Scientist: The target is ribosome hibernation promoting factor from Planctomycetota: MRIEVTGKHVELTDAIVEYARAKCEKLTRFYDGLMEIECVLDKAAHNEFTAEIVCDVVKHENFVVNARGPDVYACIDQAEDRMARRLRDFKEKLRDNRR

The starting nanobody, numbered sequentially along its chain, is: QWQLVESGGGLVQAGGSLRLSCTASGFTFRILLMGWYRQTAGNEREWVAFILDDGYTSYADSVKGRFTISRDNAKNTVYLQMNSLKPEDTAVYYCATIVLTSPRGGGGNRYWGQGTPVTVSS

Modelled complex:
């Protein structure tokens, strides 16, 4: 399983990359079928940051979440939280469909 | 104004144990991540373990099962319990933190301690 952190219109410091990777790694506790996690960080006009997390899941289309705000670390947190919910809900649906 | 104070390094025989600690003080904003790295002469610093402010931990494969990271949030202190030490664990161990530098604008920095040497003799 791979974790990639990329930046578009934002300079990625070691601190940003390390934090984004750590939060993305945490997602594996919610579902073990993850093959790849990509976190894309961007900065738009007026100091608005975005964080997009894409999870490539075995035998399923990708999950994608986004978060926006004035703080890139908060964007990473919000995106991770949204993806964690998506993965939890997906795992629960798989269990329910086996009934 | 800020400090990272490391302690607990030293000389130990293979199979032995050491406990490193690192106390962070003087930071105005939240400490998001605390961790440990190590470095041998002529090589880049190697990540060892980290702990997030919510308690999530992760370890490098080379230390998994032997090292345990923990955190006392009231003291802003991170610990690394190192068991079953091997000569390959000989290095200078550095405490690191990631701290917000501003509540807005995406500021954050990684801060390093000065390092504490660990020598594991065979």
């Amino acid at each position: 399983m791979r974790i990639e952190v990329t930046g578009k219109h934002v300079e990625l410091t070691d601190a940003i990359v390390e934090y984004a990777r750590a939060k993305c790694e945490k997602l594996t506790r919610f579902y073990d079928g993850l093959m790849e996690i990509e976190c894309v960080l961007d900065k738009a006009a007026h100091n608005e940051f975005t964080a997009e997390i894409v999870c490539d899941v075995v035998k399923h289309e990708n999950f994608v979440v986004n978060a926006r705000g004035p703080d890139v670390y908060a964007c990473i947190d919000q995106a991770e939280d949204r993806m964690a919910r998506r993965l939890r809900d997906f795992k629960e649906k798989l269990r329910d469909n086996r009934r | 104004q800020w400090q990272l104070v490391e302690s607990g390094g030293g000389l130990v025989q293979a199979g032995g144990s050491l406990r490193l600690s690192c106390t962070a003080s003087g930071f105005t904003f939240r400490i998001l991540l605390m961790g440990w790295y190590r470095q041998t002469a002529g090589n880049e610093r190697e990540w060892v373990a980290f702990i997030l402010d919510d308690g999530y931990t992760s370890y490098a494969d080379s230390v998994k099962g032997r090292f345990t990271i923990s955190r006392d949030n009231a003291k802003n202190t991170v610990y690394l319990q190192m068991n079953s030490l091997k000569p390959e664990d000989t290095a200078v161990y550095y405490c690191a933190t990631i701290v917000l530098t501003s509540p807005r604008g995406g500021g954050g920095n990684r801060y390093w301690g000065q390092g504490t040497p660990v020598t594991v003799s065979s």

Colleague: None of these binders has been made or assayed, so every structure and binding effect is a prediction.

Scientist: What happens with Leu52→Arg in the binder's CDR2 and Arg110→Pro in CDR3?

Colleague: Computed binding goes down sharply. Leu52 lightly brushes the target's Tyr19, Ala22, Lys23 and Lys26, while Arg110 forms a salt bridge with target Glu18 and a hydrogen bond to the Asp14 backbone. The variant has no reliable pose. Arginine may be repelled by the lysines, and proline cannot keep the salt bridge, so either change could be responsible.

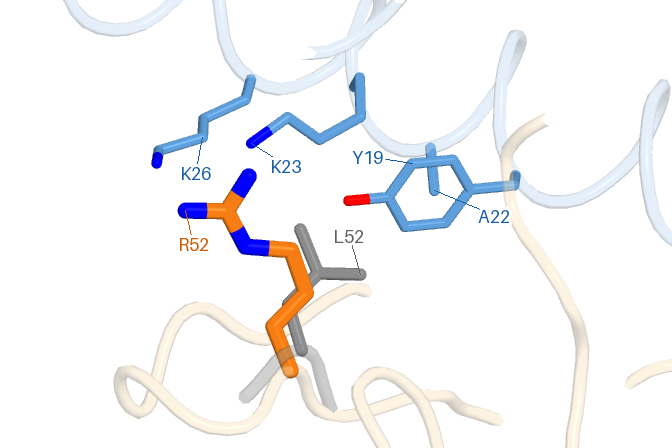
Leu52→Arg laid onto the parent's pose, with the old side chain gray, the new one orange, and target Tyr19, Ala22, Lys23 and Lys26 blue. These views use one predicted model apiece and draw its polar contacts as dashes; the description keeps to bonds found in a majority of the models.

Scientist: And Leu52→Pro with Ser102→Asp in CDR3?

Colleague: That is a large predicted loss, with no dependable binding mode. Ser102 has no steady target contact to lose. Proline might distort CDR2, though the added charge could also matter.

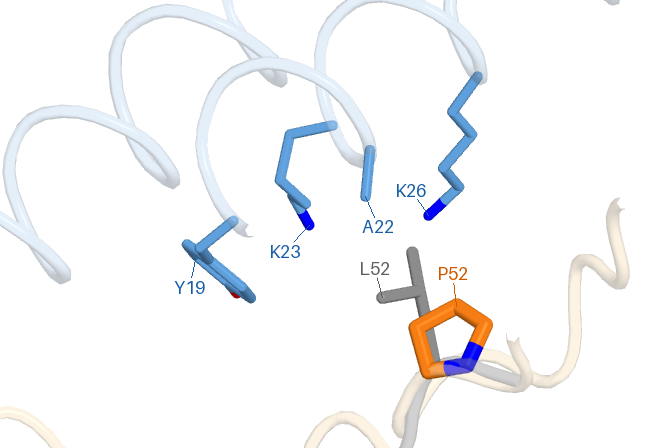
Leu52→Pro laid onto the parent's pose, near target Tyr19, Ala22, Lys23 and Lys26.

Scientist: What about Pro103→Gly in CDR3?

Colleague: The modelled interface improves, and this becomes the parent sequence. Proline only grazes target Asp71 and glycine makes no lasting contact, so contacts don't explain the gain. Perhaps a more flexible loop settles more easily.

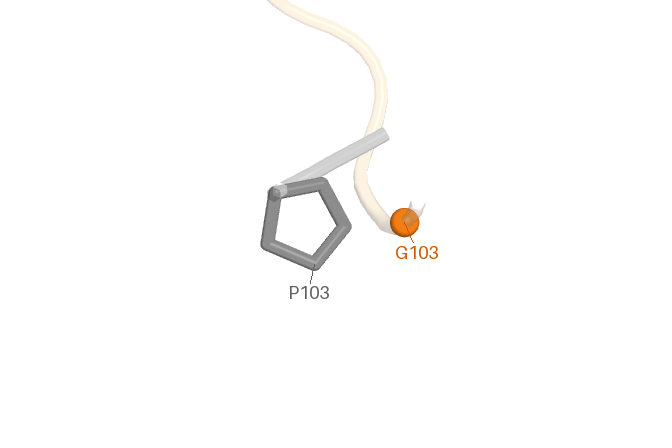
Pro103→Gly, with no target residue close enough to draw.

Scientist: How does Leu52→Trp fare?

Colleague: It comes out far behind in the prediction. In this parent, leucine rests against target Ala22, whereas the variant cannot be placed with confidence. The indole ring is probably too bulky for that spot on the helix.

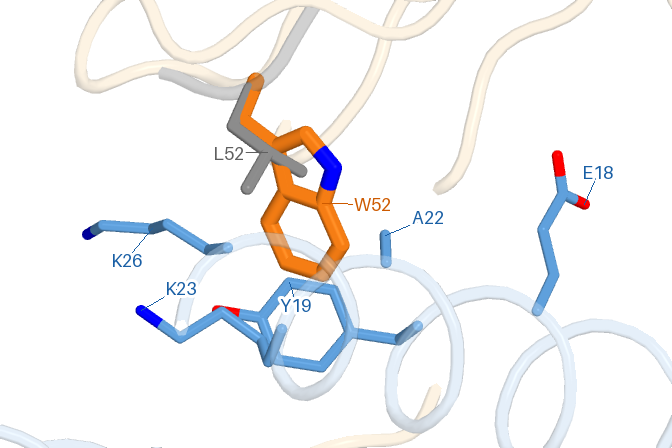
Leu52→Trp laid onto the parent's pose, near target Glu18, Tyr19, Ala22, Lys23 and Lys26.

Scientist: And Leu33→Ile in CDR1?

Colleague: It is far inferior by the score. Leu33 lies against target Glu18, and with isoleucine no convincing pose emerges. The two have the same size and similar hydrophobicity, which suggests that shape matters, since isoleucine branches closer to the backbone.

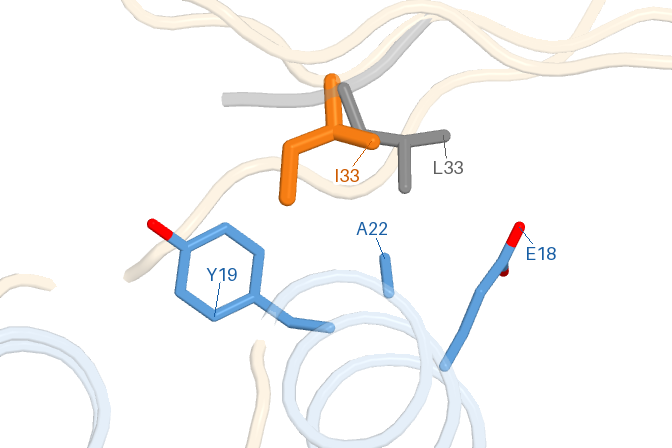
Leu33→Ile laid onto the parent's pose, near target Glu18, Tyr19 and Ala22.

Scientist: What of Arg30→Asn in CDR1 with Tyr56→Lys in CDR2?

Colleague: The modelled interface deteriorates badly, leaving the pose uncertain. Arg30 only just reaches target Asp77 here, but Tyr56 hydrogen-bonds to target Glu25 and lies across Glu25, Lys26 and Arg29. Lysine would trade that ring for a positive charge beside two others, a plausible cause that this pair doesn't isolate.

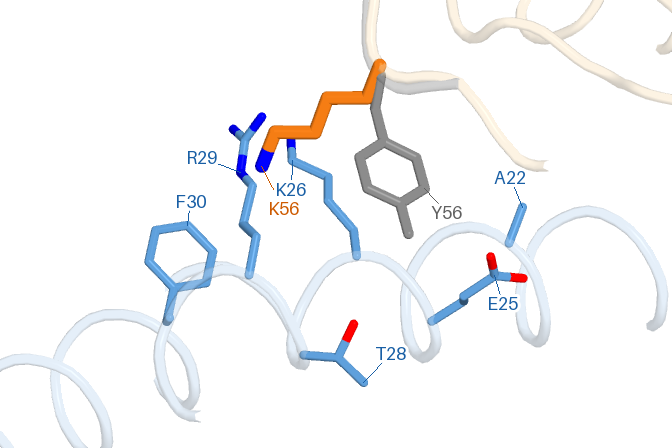
Tyr56→Lys laid onto the parent's pose, near target residues including Glu25, Lys26 and Arg29.

Scientist: How about Leu33→Trp with Leu100→Lys in CDR3?

Colleague: Computed binding drops steeply. The leucines cover the target's Glu18 and Tyr73 respectively, and the variant finds no trustworthy arrangement. Tryptophan may crowd the helix, while lysine may be a poor partner for the aromatic ring.

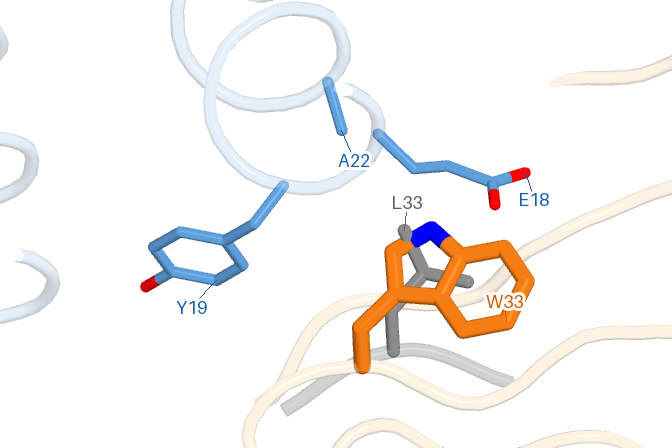
Leu33→Trp with target Glu18, Tyr19 and Ala22.

Scientist: What do Arg104→Asn and Arg110→Lys do in CDR3?

Colleague: They give a predicted gain, and both join Gly103 in the parent sequence. Arg104 has no stable contact, while Asn104 skims target Phe49. Lys110 keeps the salt bridge to target Glu18 and adds packing against Ala15. That extra packing may help, but the credit belongs to the pair.

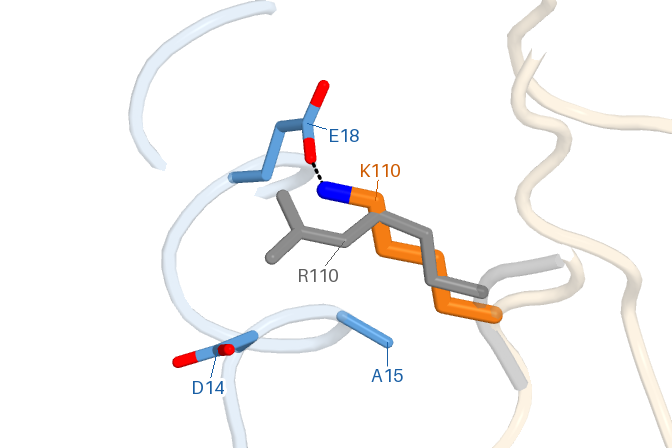
Arg110→Lys with target Asp14, Ala15 and Glu18.

Scientist: And Phe50→Ile with Ser58→Arg, both in CDR2?

Colleague: This variant falls far behind in the prediction and has no clear pose. Phe50 sits against the target's Ala22 and Glu25, and Ser58 hydrogen-bonds to that glutamate. Arginine offers a complementary charge but may be too long, and isoleucine may not cover what the ring does.

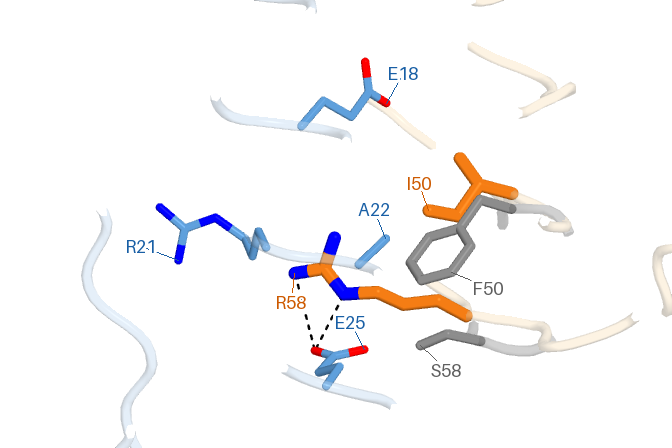
Ser58→Arg and Phe50→Ile with target Glu18, Arg21, Ala22 and Glu25.

Scientist: What follows from Tyr56→Gly with Leu100→Met?

Colleague: A large predicted loss, with no reliable placement. Glycine removes the side chain that bonds to target Glu25 and covers Lys26 and Arg29. That looks more disruptive than putting methionine beside target Tyr73, although the effects cannot be separated.

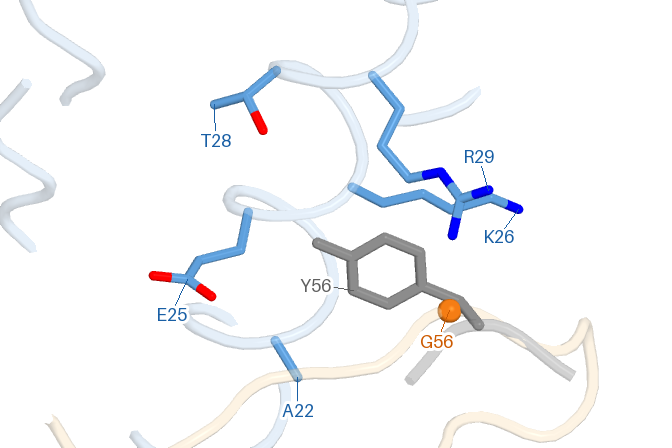
Tyr56→Gly with target Ala22, Glu25, Lys26, Thr28 and Arg29.

Scientist: How about Phe50→Tyr, with Gly105→Arg in CDR3?

Colleague: Computed binding goes down. Tyr50 still packs against target Ala22 and now hydrogen-bonds to Glu25, but binder Tyr56 loses its own bond to that glutamate, so the hydroxyls may compete. Gly105 grazes target Pro70, whereas Arg105 finds no steady partner.

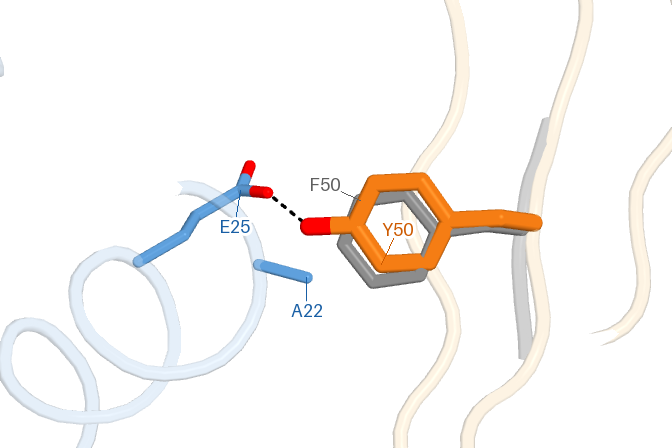
Phe50→Tyr with target Ala22 and Glu25.

Scientist: And Leu32→Pro in CDR1 with Asn109→Asp in CDR3?

Colleague: The variant comes out ahead in the prediction, so both changes enter the parent sequence. Pro32 retains leucine's packing against the target's Tyr19 and Tyr73. Position 109 gives up target Tyr73 for a faint contact with Ala15. Elsewhere, binder Leu52 gains packing on target Tyr19, binder Asp54 a salt bridge to Lys23, and binder Gly105 a backbone hydrogen bond with Pro70. The loops seem to seat better, perhaps because proline stiffens CDR1, though either change could contribute.

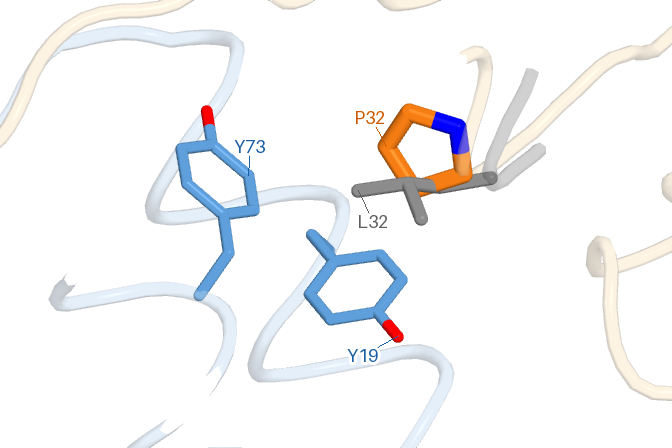
Leu32→Pro with target Tyr19 and Tyr73.

Scientist: What about Arg30→Ser, with Asp54→Glu in CDR2?

Colleague: The modelled interface deteriorates greatly. In the current parent, Arg30 hydrogen-bonds to target Tyr19 and forms a salt bridge with Asp77, and serine does neither. Glu54 keeps the bridges to target Lys23 and Lys26 and adds packing on Lys26, while binder Tyr56 gains a bond to the Glu25 backbone. However, the binder's Pro32, Leu33 and Leu52 lose their packing on Tyr73, Glu18 and Tyr19 respectively.

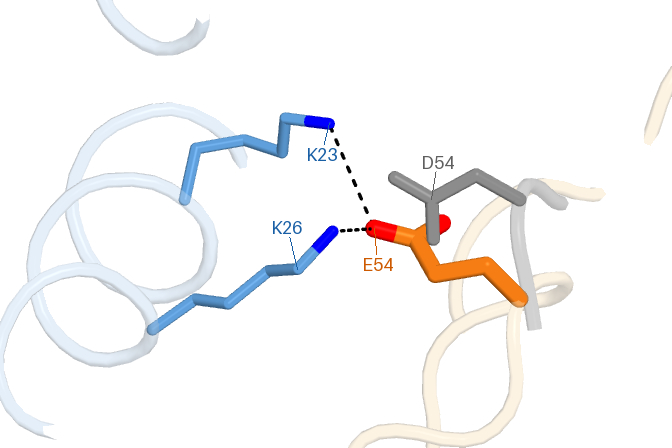
Asp54→Glu with target Lys23 and Lys26.

Scientist: And Arg30→Asp alone?

Colleague: It is far inferior by the score. Aspartate holds neither target Tyr19 nor Asp77, and the same three packing contacts disappear. Since neutral serine shows that pattern too, the likely cause is losing an arginine that anchors its neighbours, rather than charge repulsion alone.

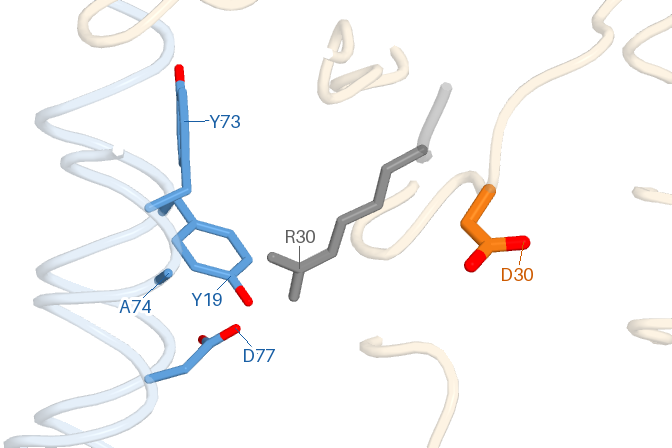
Arg30→Asp with target Tyr19, Tyr73, Ala74 and Asp77.

Scientist: What does Leu52→Asp do?

Colleague: Computed binding goes far down. Leucine now nestles against the target's Tyr19, Ala22 and Lys26, while aspartate yields no credible pose. Despite the nearby lysines, this spot appears to need nonpolar packing.

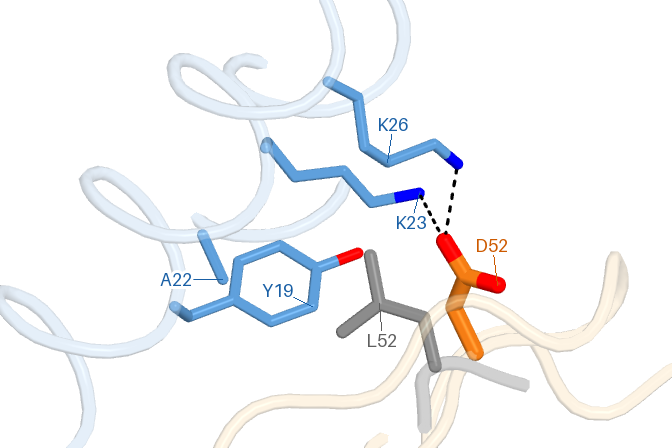
Leu52→Asp with target Tyr19, Ala22, Lys23 and Lys26.

Scientist: How do Ile98→Tyr and Gly103→His fare in CDR3?

Colleague: They bring a large predicted loss. Ile98 contacts the target's Ala15, Glu18, Tyr19 and Tyr73. Tyrosine keeps the first two and adds a hydrogen bond to Glu18 but loses both aromatic partners, and binder Pro32 also loses Tyr73. His103 lacks glycine's slight contact with target Asp71. The new bond apparently cannot repay the lost packing, though histidine may share the blame.

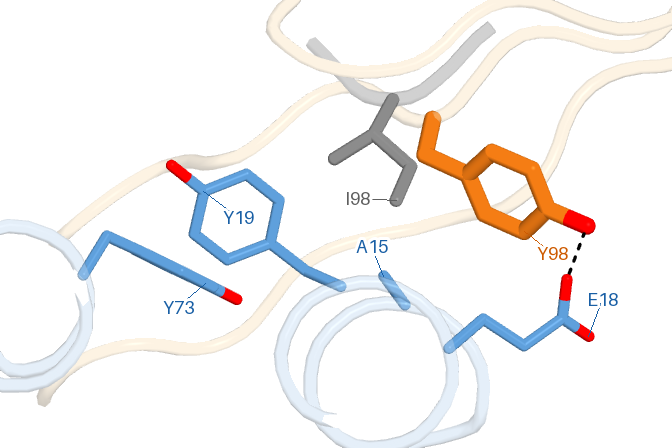
Ile98→Tyr with target Ala15, Glu18, Tyr19 and Tyr73.

Scientist: And Leu52→Ala?

Colleague: It ends up far behind in the prediction, without a settled pose. A methyl group is probably too short to span target Tyr19, Ala22 and Lys26. Taken with tryptophan and aspartate, this suggests that both size and hydrophobicity matter.

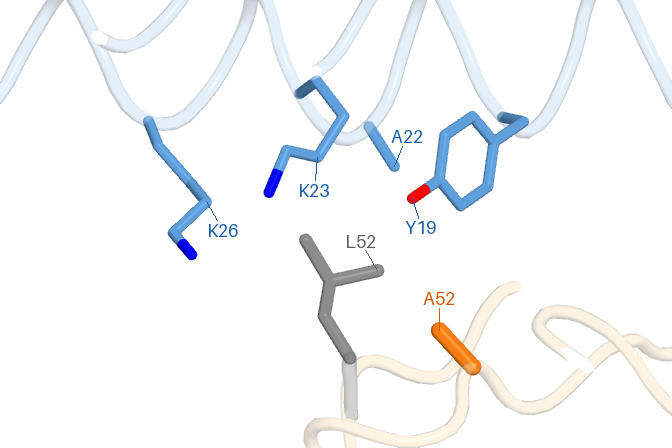
Leu52→Ala with target Tyr19, Ala22, Lys23 and Lys26.

Scientist: What about Arg30→Asp together with Leu52→Pro?

Colleague: The modelled interface deteriorates severely, and no pose is dependable. Arg30→Asp alone already costs the links to target Tyr19 and Asp77. Proline probably also sacrifices leucine's packing, but its share is unknown.

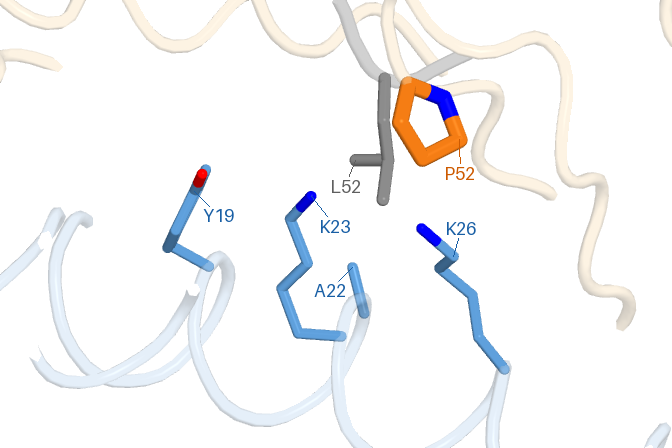
Leu52→Pro with target Tyr19, Ala22, Lys23 and Lys26.

Scientist: Which design is best overall?

Colleague: The one carrying Leu32→Pro, Pro103→Gly, Arg104→Asn, Asn109→Asp and Arg110→Lys. It is far superior to the start by the score, and its interface is predicted with confidence.

Its sequence is: QWQLVESGGGLVQAGGSLRLSCTASGFTFRIPLMGWYRQTAGNEREWVAFILDDGYTSYADSVKGRFTISRDNAKNTVYLQMNSLKPEDTAVYYCATIVLTSGNGGGGDKYWGQGTPVTVSS

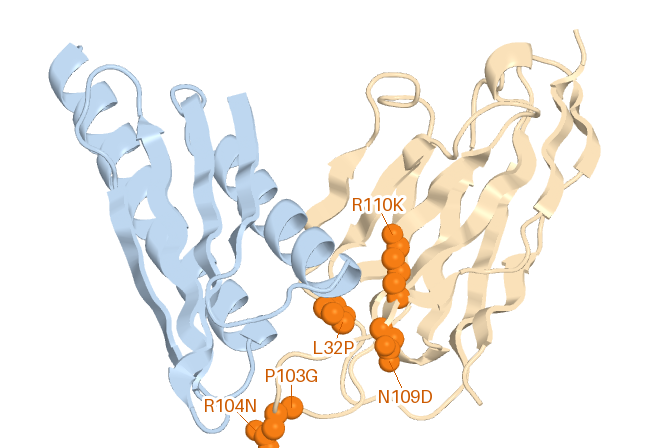
The final complex, with the target pale blue, the binder pale orange, and side chains that differ from the start as orange spheres.

Scientist: So what does this target want from a binder?

Colleague: The predictions favor closely fitted nonpolar side chains on the target's helical surface around Ala15, Glu18, Tyr19, Ala22 and Tyr73. The binder supplies these with Pro32, Leu33, Phe50, Leu52, Ile98 and Leu100, and the most direct evidence is for leucine at 33 and 52.

Around that core, they favor matched polar partners: binder Arg30 for target Tyr19 and Asp77, binder Lys110 and framework Tyr37 for Glu18, binder Asp54 for Lys23 and Lys26, and binder Tyr56 and Ser58 for Glu25. In CDR3 they favor glycine at 103, while the backbone at Gly105 and Gly107 bonds to target Pro70, Val72 and Tyr73.

They disfavor shrinking, enlarging or charging position 52, reshaping Leu33, and removing Arg30. Paired changes also caution against losing the Tyr56 ring or trading packing for a new hydrogen bond.